Our target was a YCII-related domain-containing protein from Candidatus Marinimicrobia. The site lay mostly on two helical stretches, one from Asn31 to His42 and the other from Ala68 to Asn81, with a few loop and strand residues alongside.

Here is the target sequence: MQKQTFIYQLKPTRPAMVDTPTEAEISVISNHFEYLKNLLDHDQLILAGRTEGAEFGIVIFEANDENAAKTIMEHDPAILNHVMIGELFPYRLALWRRH

The binder was a nanobody of 117 residues, and it started as: QVQLQESGGGLVQAGGSLRLSCAASGSLSSFNVLGWYRQAPGKQRELVAVIMGSTASYADSVKGRFTISRDNAKNTVYLQMDSLRPEDTAVYYCNALKLGRNFADYWGQGTQVTVSS

This is the structural model for those sequences.
Amino acid sequence: MQKQTFIYQLKPTRPAMVDTPTEAEISVISNHFEYLKNLLDHDQLILAGRTEGAEFGIVIFEANDENAAKTIMEHDPAILNHVMIGELFPYRLALWRRH
Amino acid sequence: QVQLQESGGGLVQAGGSLRLSCAASGSLSSFNVLGWYRQAPGKQRELVAVIMGSTASYADSVKGRFTISRDNAKNTVYLQMDSLRPEDTAVYYCNALKLGRNFADYWGQGTQVTVSS
């Protein structure tokens, strides 16, 4: 089965969430982390993280095609509940320090 | 190849309820993420509910009114839709995602839900 690499970039919909998140936002972000961990546990996720100031996050992952990648992004609780806005791109994984 | 078949759609008055079913031709327990999408005429398809393990998430527009569940013994995913509104009128699609080495993304053919005022 051929796999391709994709990235989606995440930005907060409400800038104040970075410093003063609501209880609802905290809950959605917790589910978002568990979703990404599930992707990692099943070897779909390559890397996820955010800038230290939370200006944006990234999710780098594998999928069979762009439609499947879009489905994976849409299932992210942060996207579903509009805590974050996501933008998906095909991604070329050029350099990786180890492993 | 797994097939998904939706059923339970139809015409219902506003405030009413429907339960959609999505039957899988294979074992449902092999799917990691299950969801329901809908598409109204002239609009983009949108995810309304998703379940991963025991955790369910819902779009804001349906939260509190819709409930996703799964029955692995019957290989079926359900969407219980309560307090229906005319804005819920759409074709509803079942989606199943198998993660990992045997990655697969399956879709049903859809079932029409029409909510009259």

Numbering runs sequentially along each chain, with no antibody scheme. All the structures and binding effects that follow were predicted by computer, and none was measured. Each round was compared with the best design up to that point, which we'll call the reference.

## Round 1: T55I

We begin in CDR2 with T55I, which was predicted to strengthen binding. Threonine had only grazed the target's Asn31 and Glu34, whereas isoleucine settled against both, probably because its longer, nonpolar side chain reached their carbon atoms more easily. This design became the reference.

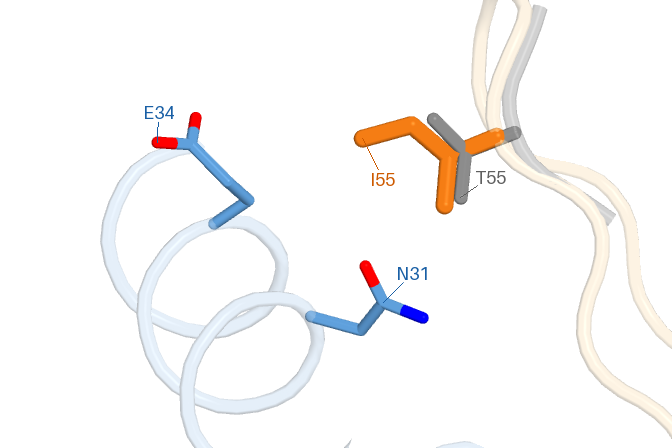
T55I is shown with the old side chain in gray, the new one in orange, and target Asn31 and Glu34 in blue. Here and below, any dashes link polar atoms that lie close in one sampled model; the description keeps to bonds found in a majority of the models.

## Round 2: S57T

Two positions along, S57T was predicted to weaken binding sharply. Serine had lightly touched the target's Asn31, Pro77, Leu80 and Asn81. Threonine adds just a methyl group, yet the variant could not be placed reliably, so the contacts offered no explanation. The reference stood.

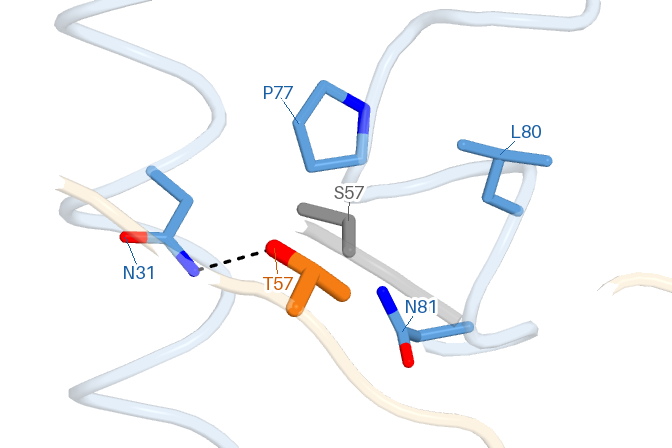
S57T appears beside target Asn31, Pro77, Leu80 and Asn81.

## Round 3: L99F

In CDR3, L99F was predicted to weaken binding and was dropped. Leucine had rested against the target's Leu39, His42 and Gln44. The larger ring kept the first two and reached Tyr35 and Asn38, while binder Asn32 gained a hydrogen bond to target Asn38. But the ring lost hold of Gln44, which may have outweighed those gains.

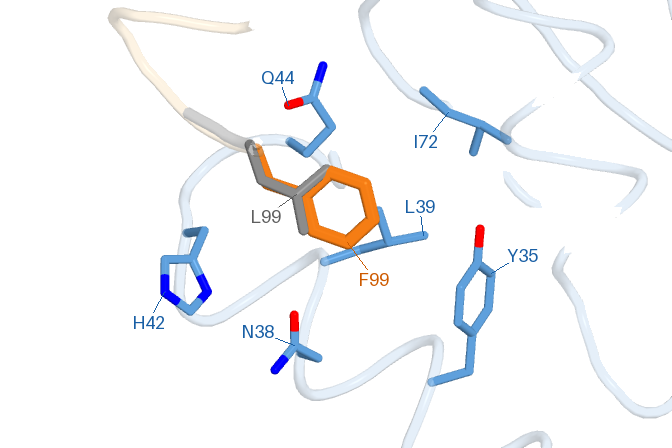
Target Tyr35, Asn38, Leu39, His42 and Gln44 are drawn around L99F.

## Round 4: V50N

Back in CDR2, V50N was predicted to strengthen binding greatly. Valine had simply leaned on the target's His75, but asparagine hydrogen-bonded to both its backbone and its side chain. Elsewhere, binder Tyr37 lost its contacts with that histidine, and binder Asp105 came up against target Thr71. An amide can both donate and accept hydrogen bonds, which likely suited this polar spot. Asn50 joined Ile55 in the reference.

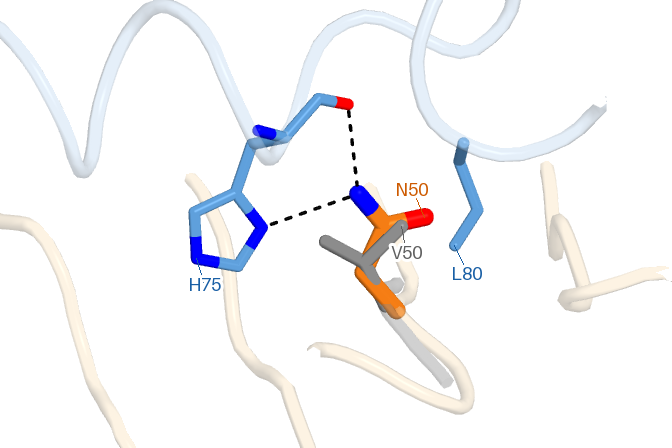
V50N is shown with target His75 and Leu80.

## Round 5: L99F

Tried on the new reference, L99F was predicted to leave binding about the same. The ring again reached the target's Tyr35 and Asn38, and this time it retained Gln44 along with Leu39 and His42. That may be why the earlier penalty disappeared. The reference kept leucine.

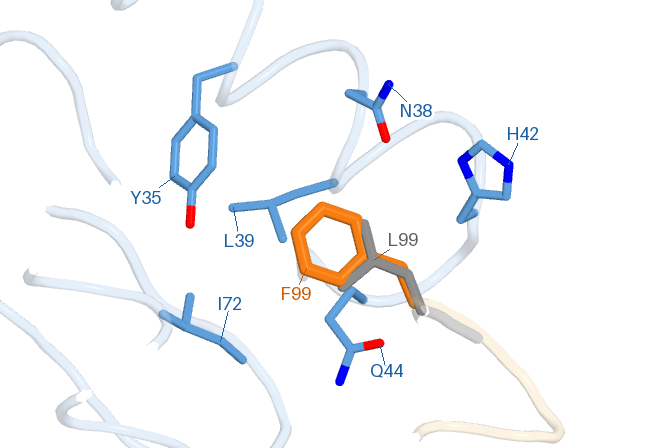
L99F appears among target Tyr35, Asn38, Leu39, His42 and Gln44.

## Round 6: N50V, I55T and L99F

Together, N50V, I55T and L99F were predicted to weaken binding severely. Valine gave up the hydrogen bonds to the target's His75, threonine withdrew from Glu34 and only brushed Asn31, and phenylalanine again missed Gln44. Undoing both earlier gains probably mattered, although this round could not separate the three effects. None was kept.

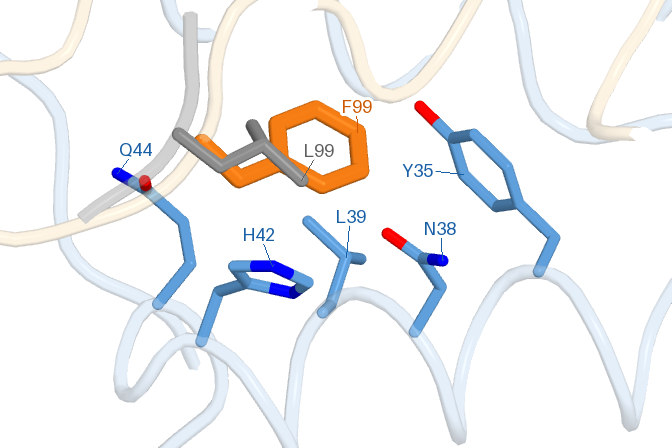
L99F is drawn with target Tyr35, Asn38, Leu39, His42 and Gln44.

## Round 7: L97S

The CDR3 mutation L97S was predicted to weaken binding greatly and was discarded. Leucine had lain across the target's Thr71 and His75, while serine only just reached Thr71. Nearby, binder Leu99 lost contact with target Gln44. A small polar side chain presumably could not cover the surface that leucine had buried.

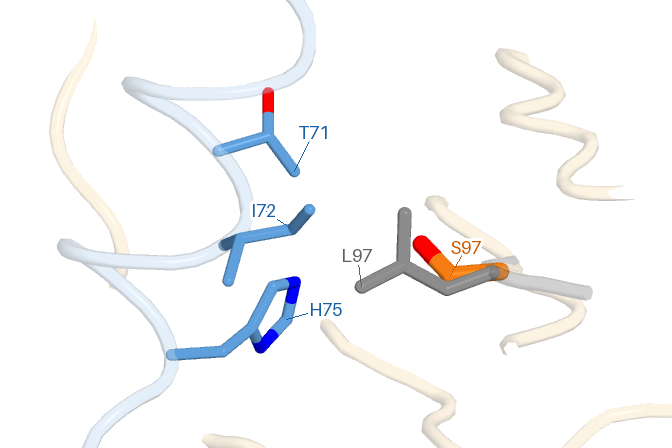
L97S is shown beside target Thr71, Ile72 and His75.

## Round 8: D105S

Further along CDR3, D105S was predicted to make little difference to binding. Aspartate had rested on the target's Thr71 and hydrogen-bonded to it, and serine kept only a faint touch. Either that bond was worth little, or shifts elsewhere compensated, such as a new hydrogen bond from binder Lys63 to target Asn81. The reference was unchanged.

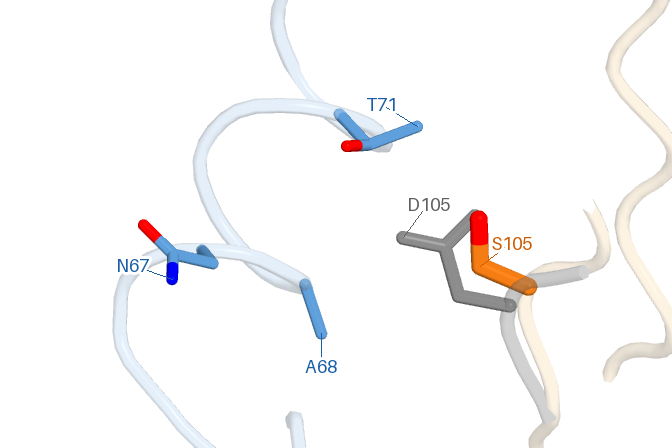
Target Asn67, Ala68 and Thr71 are drawn near D105S.

## Round 9: G100D

G100D, also in CDR3, was predicted to weaken binding. Glycine's backbone had hydrogen-bonded to the target's Lys3 and Gln44, and with aspartate only the Gln44 bond remained. Binder Arg101 picked up a backbone bond to target Lys3, but their positive charges now sat close together, and binder Asn32 and Leu99 no longer pressed against target His42. Adding a side chain seemed to unsettle the loop, and glycine stayed.

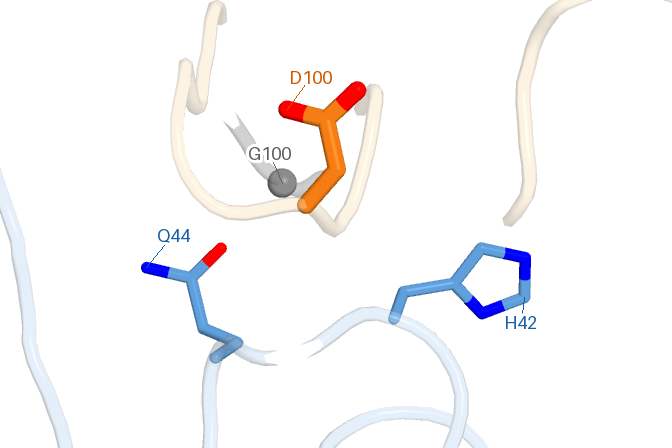
G100D appears with target His42 and Gln44.

## Round 10: L34S, M52H and L97T

With one mutation in each CDR, the combination of L34S, M52H and L97T was predicted to weaken binding substantially. Binder position 34 hardly met the target before or after. Histidine at 52 kept methionine's contacts with target Glu34 and Tyr35 but lost Asn38, while threonine at 97 lost target His75 and only skimmed Thr71. Thinner packing was a plausible cause, though no single mutation could be blamed. All three were dropped.

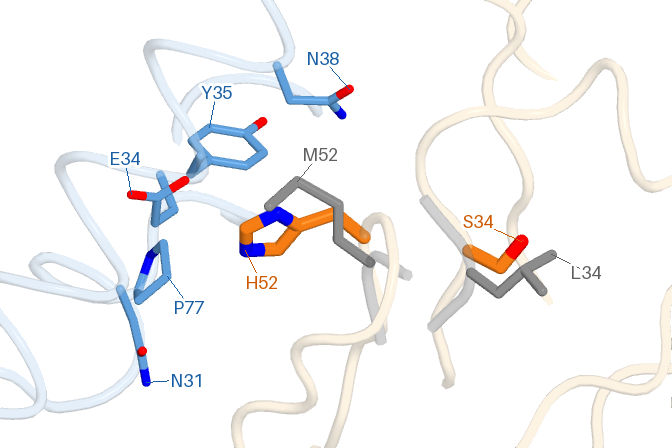
M52H and L34S are shown with target Asn31, Glu34, Tyr35, Asn38 and Pro77.

## Round 11: D105P

With D105P, binding was predicted to stay roughly level. Proline gave up aspartate's hydrogen bond to the target's Thr71 and sat against Ala68 instead, amid scattered gains and losses elsewhere. Once more the Thr71 bond looked dispensable. The mutation was not carried forward.

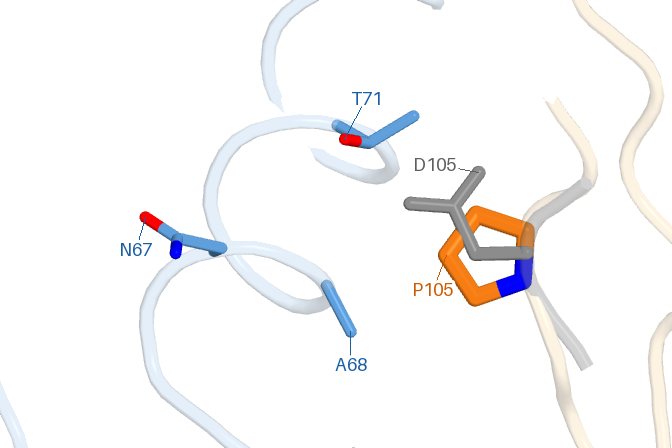
D105P is drawn beside target Asn67, Ala68 and Thr71.

## Round 12: L97T

On its own, L97T was predicted to weaken binding sharply. Threonine made only glancing contact with the target's Thr71 and His75, where leucine had fitted closely, and binder Leu99 and Phe103 both came away from target Gln44. Like serine, it was probably too short and too polar, and it could by itself have accounted for round 10. Leucine remained.

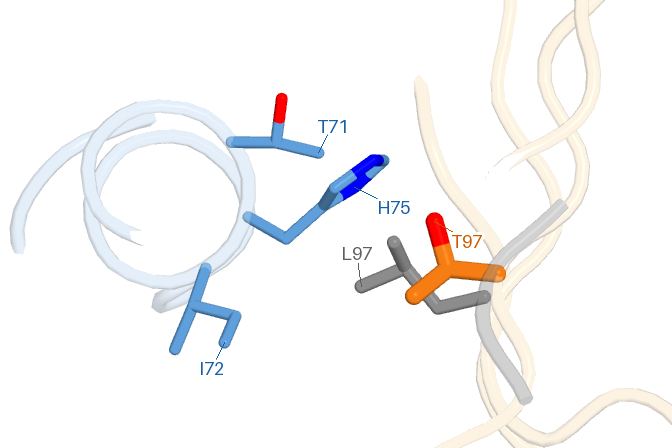
Target Thr71, Ile72 and His75 appear around L97T.

## Round 13: S57T, L99F and D105V

Applied together, S57T, L99F and D105V were predicted to strengthen binding, and all three entered the reference. Threonine nestled against the target's Pro77 and Leu80, which serine had only brushed. Phenylalanine added target Asn38 while holding Leu39, His42 and Gln44, and valine traded target Thr71 for Ala68. Binder Phe103 also reached target Ala63.

More nonpolar contact across the site may explain the gain, but we can't credit any one mutation. Recall that S57T alone had fared very badly before Asn50 arrived, and that L99F alone had never helped. Their effects apparently depended on the surrounding sequence.

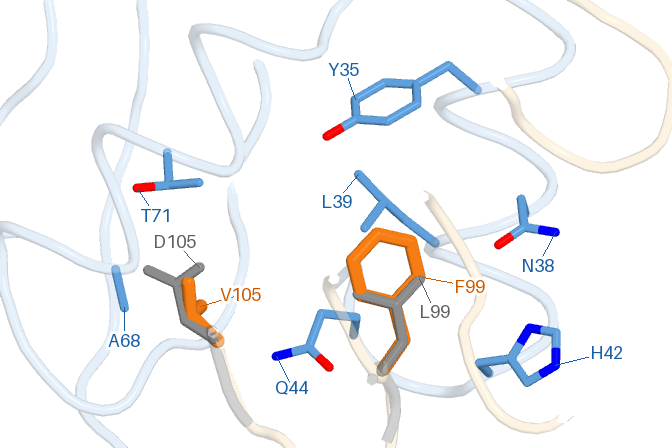
L99F and D105V are shown with target Asn38, Leu39, His42, Gln44, Ala68 and Thr71.

## Round 14: T57L, L97R and F99H

The set of T57L, L97R and F99H was predicted to weaken binding severely and was rejected. The old residues had covered much of the site, including the target's Leu39, Ile72 and Pro77, but the variant yielded no trustworthy arrangement to compare. A charged arginine in leucine's close-fitting position was one possible cause.

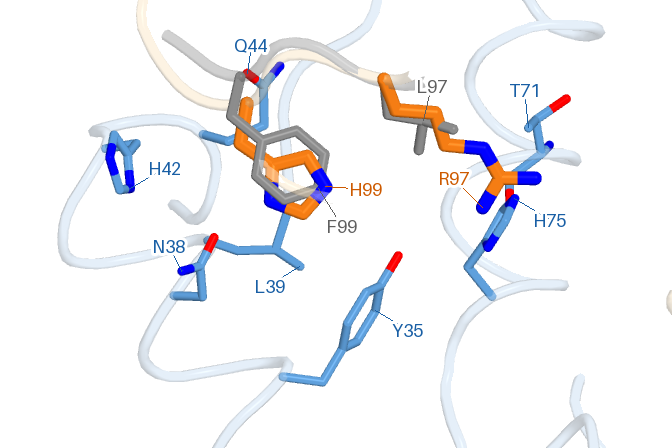
F99H and L97R are laid onto the earlier design's pose, near target Leu39, His42, Thr71 and His75.

## Round 15: T57I, L97N and F103T

Next came T57I, L97N and F103T, which were predicted to weaken binding greatly. Binder Phe103 had spanned the target's Gln44, Ala63, Asn64, Ala68 and Ile72, sharing that last residue with binder Leu97. Making both smaller and polar may have stripped a nonpolar patch, but the modelled complex was too uncertain to show this or the role of position 57. The reference held.

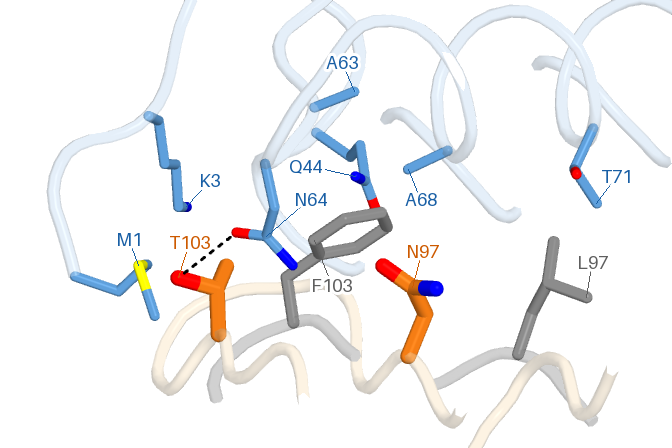
F103T and L97N appear with target Gln44, Ala63, Asn64, Ala68 and Thr71.

## Round 16: L97E

The single mutation L97E was predicted to weaken binding drastically and was set aside. Leucine had covered the target's Thr71, Ile72 and His75, and with glutamate no dependable placement emerged. Burying a charge is costly, which would fit the outcome, though there were no new contacts to check.

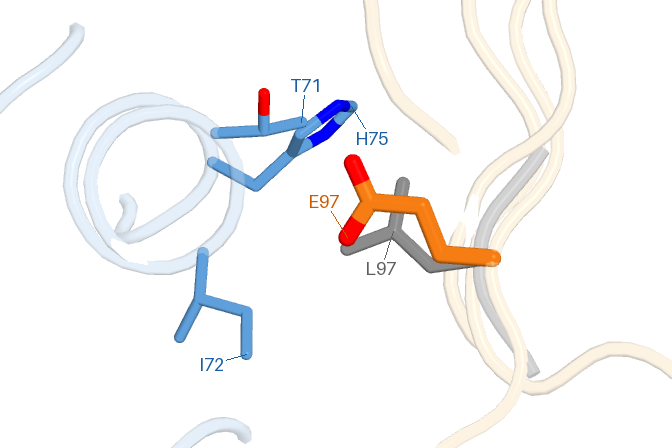
L97E is laid onto the earlier design's pose beside target Thr71, Ile72 and His75.

## Round 17: G100T

G100T was predicted to weaken binding, so glycine was retained. In this reference its backbone had hydrogen-bonded to the backbone of target His42 and to Gln44, and threonine lost both bonds. As with aspartate, binder Arg101 ended up near the like charge of target Lys3. The loop probably needed a shape that glycine adopts most easily.

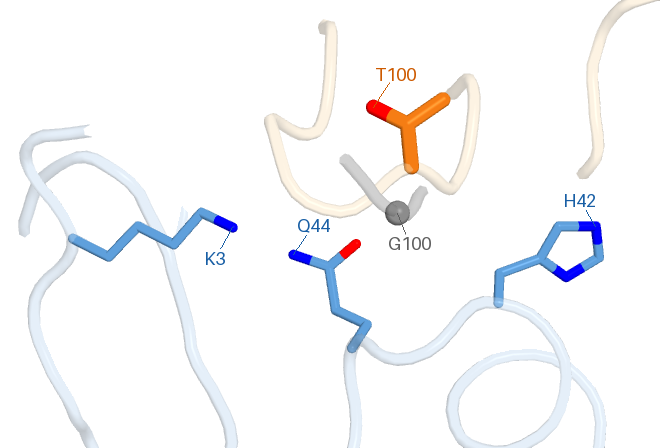
G100T is shown with target Lys3, His42 and Gln44.

## The resulting design

The best design came from round 13 and carried V50N, T55I, S57T, L99F and D105V. Together, these were predicted to strengthen binding greatly over the start, and the interface was modelled with confidence.

Here is its sequence: QVQLQESGGGLVQAGGSLRLSCAASGSLSSFNVLGWYRQAPGKQRELVANIMGSIATYADSVKGRFTISRDNAKNTVYLQMDSLRPEDTAVYYCNALKFGRNFAVYWGQGTQVTVSS

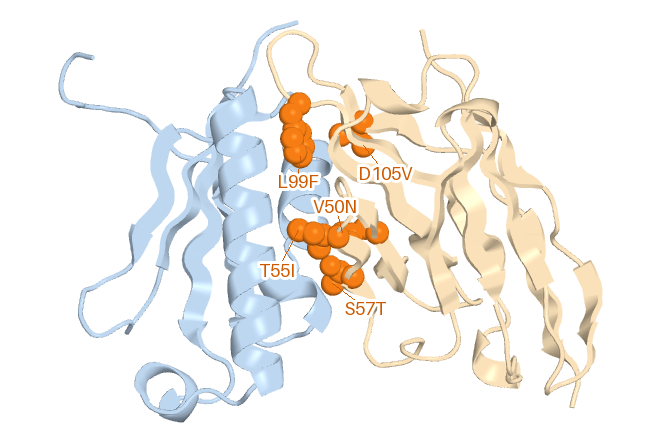
The whole final complex is shown with the target in pale blue, the binder in pale orange, and side chains that differ from the start as orange spheres.

So what did this target want from a binder? The predictions favored surrounding its His75, with hydrogen bonds from binder Asn50 and Asn95 and close packing from binder Val33, Tyr37, Leu47 and Leu97. Along the target's other helical stretch they favored sizeable nonpolar side chains, with binder Ile55 joining Met52 and Phe99. Binder Phe103 made broad contact around target Ala68 and Ile72, though it was never tested alone.

Binder position 105 was forgiving, while Thr57, Phe99 and Val105 were favored only as a group. The predictions argued against replacing binder Gly100, whose backbone bonded to the target. Most consistently, they favored leucine at binder position 97, where every polar or charged replacement tried came with a large loss in predicted binding.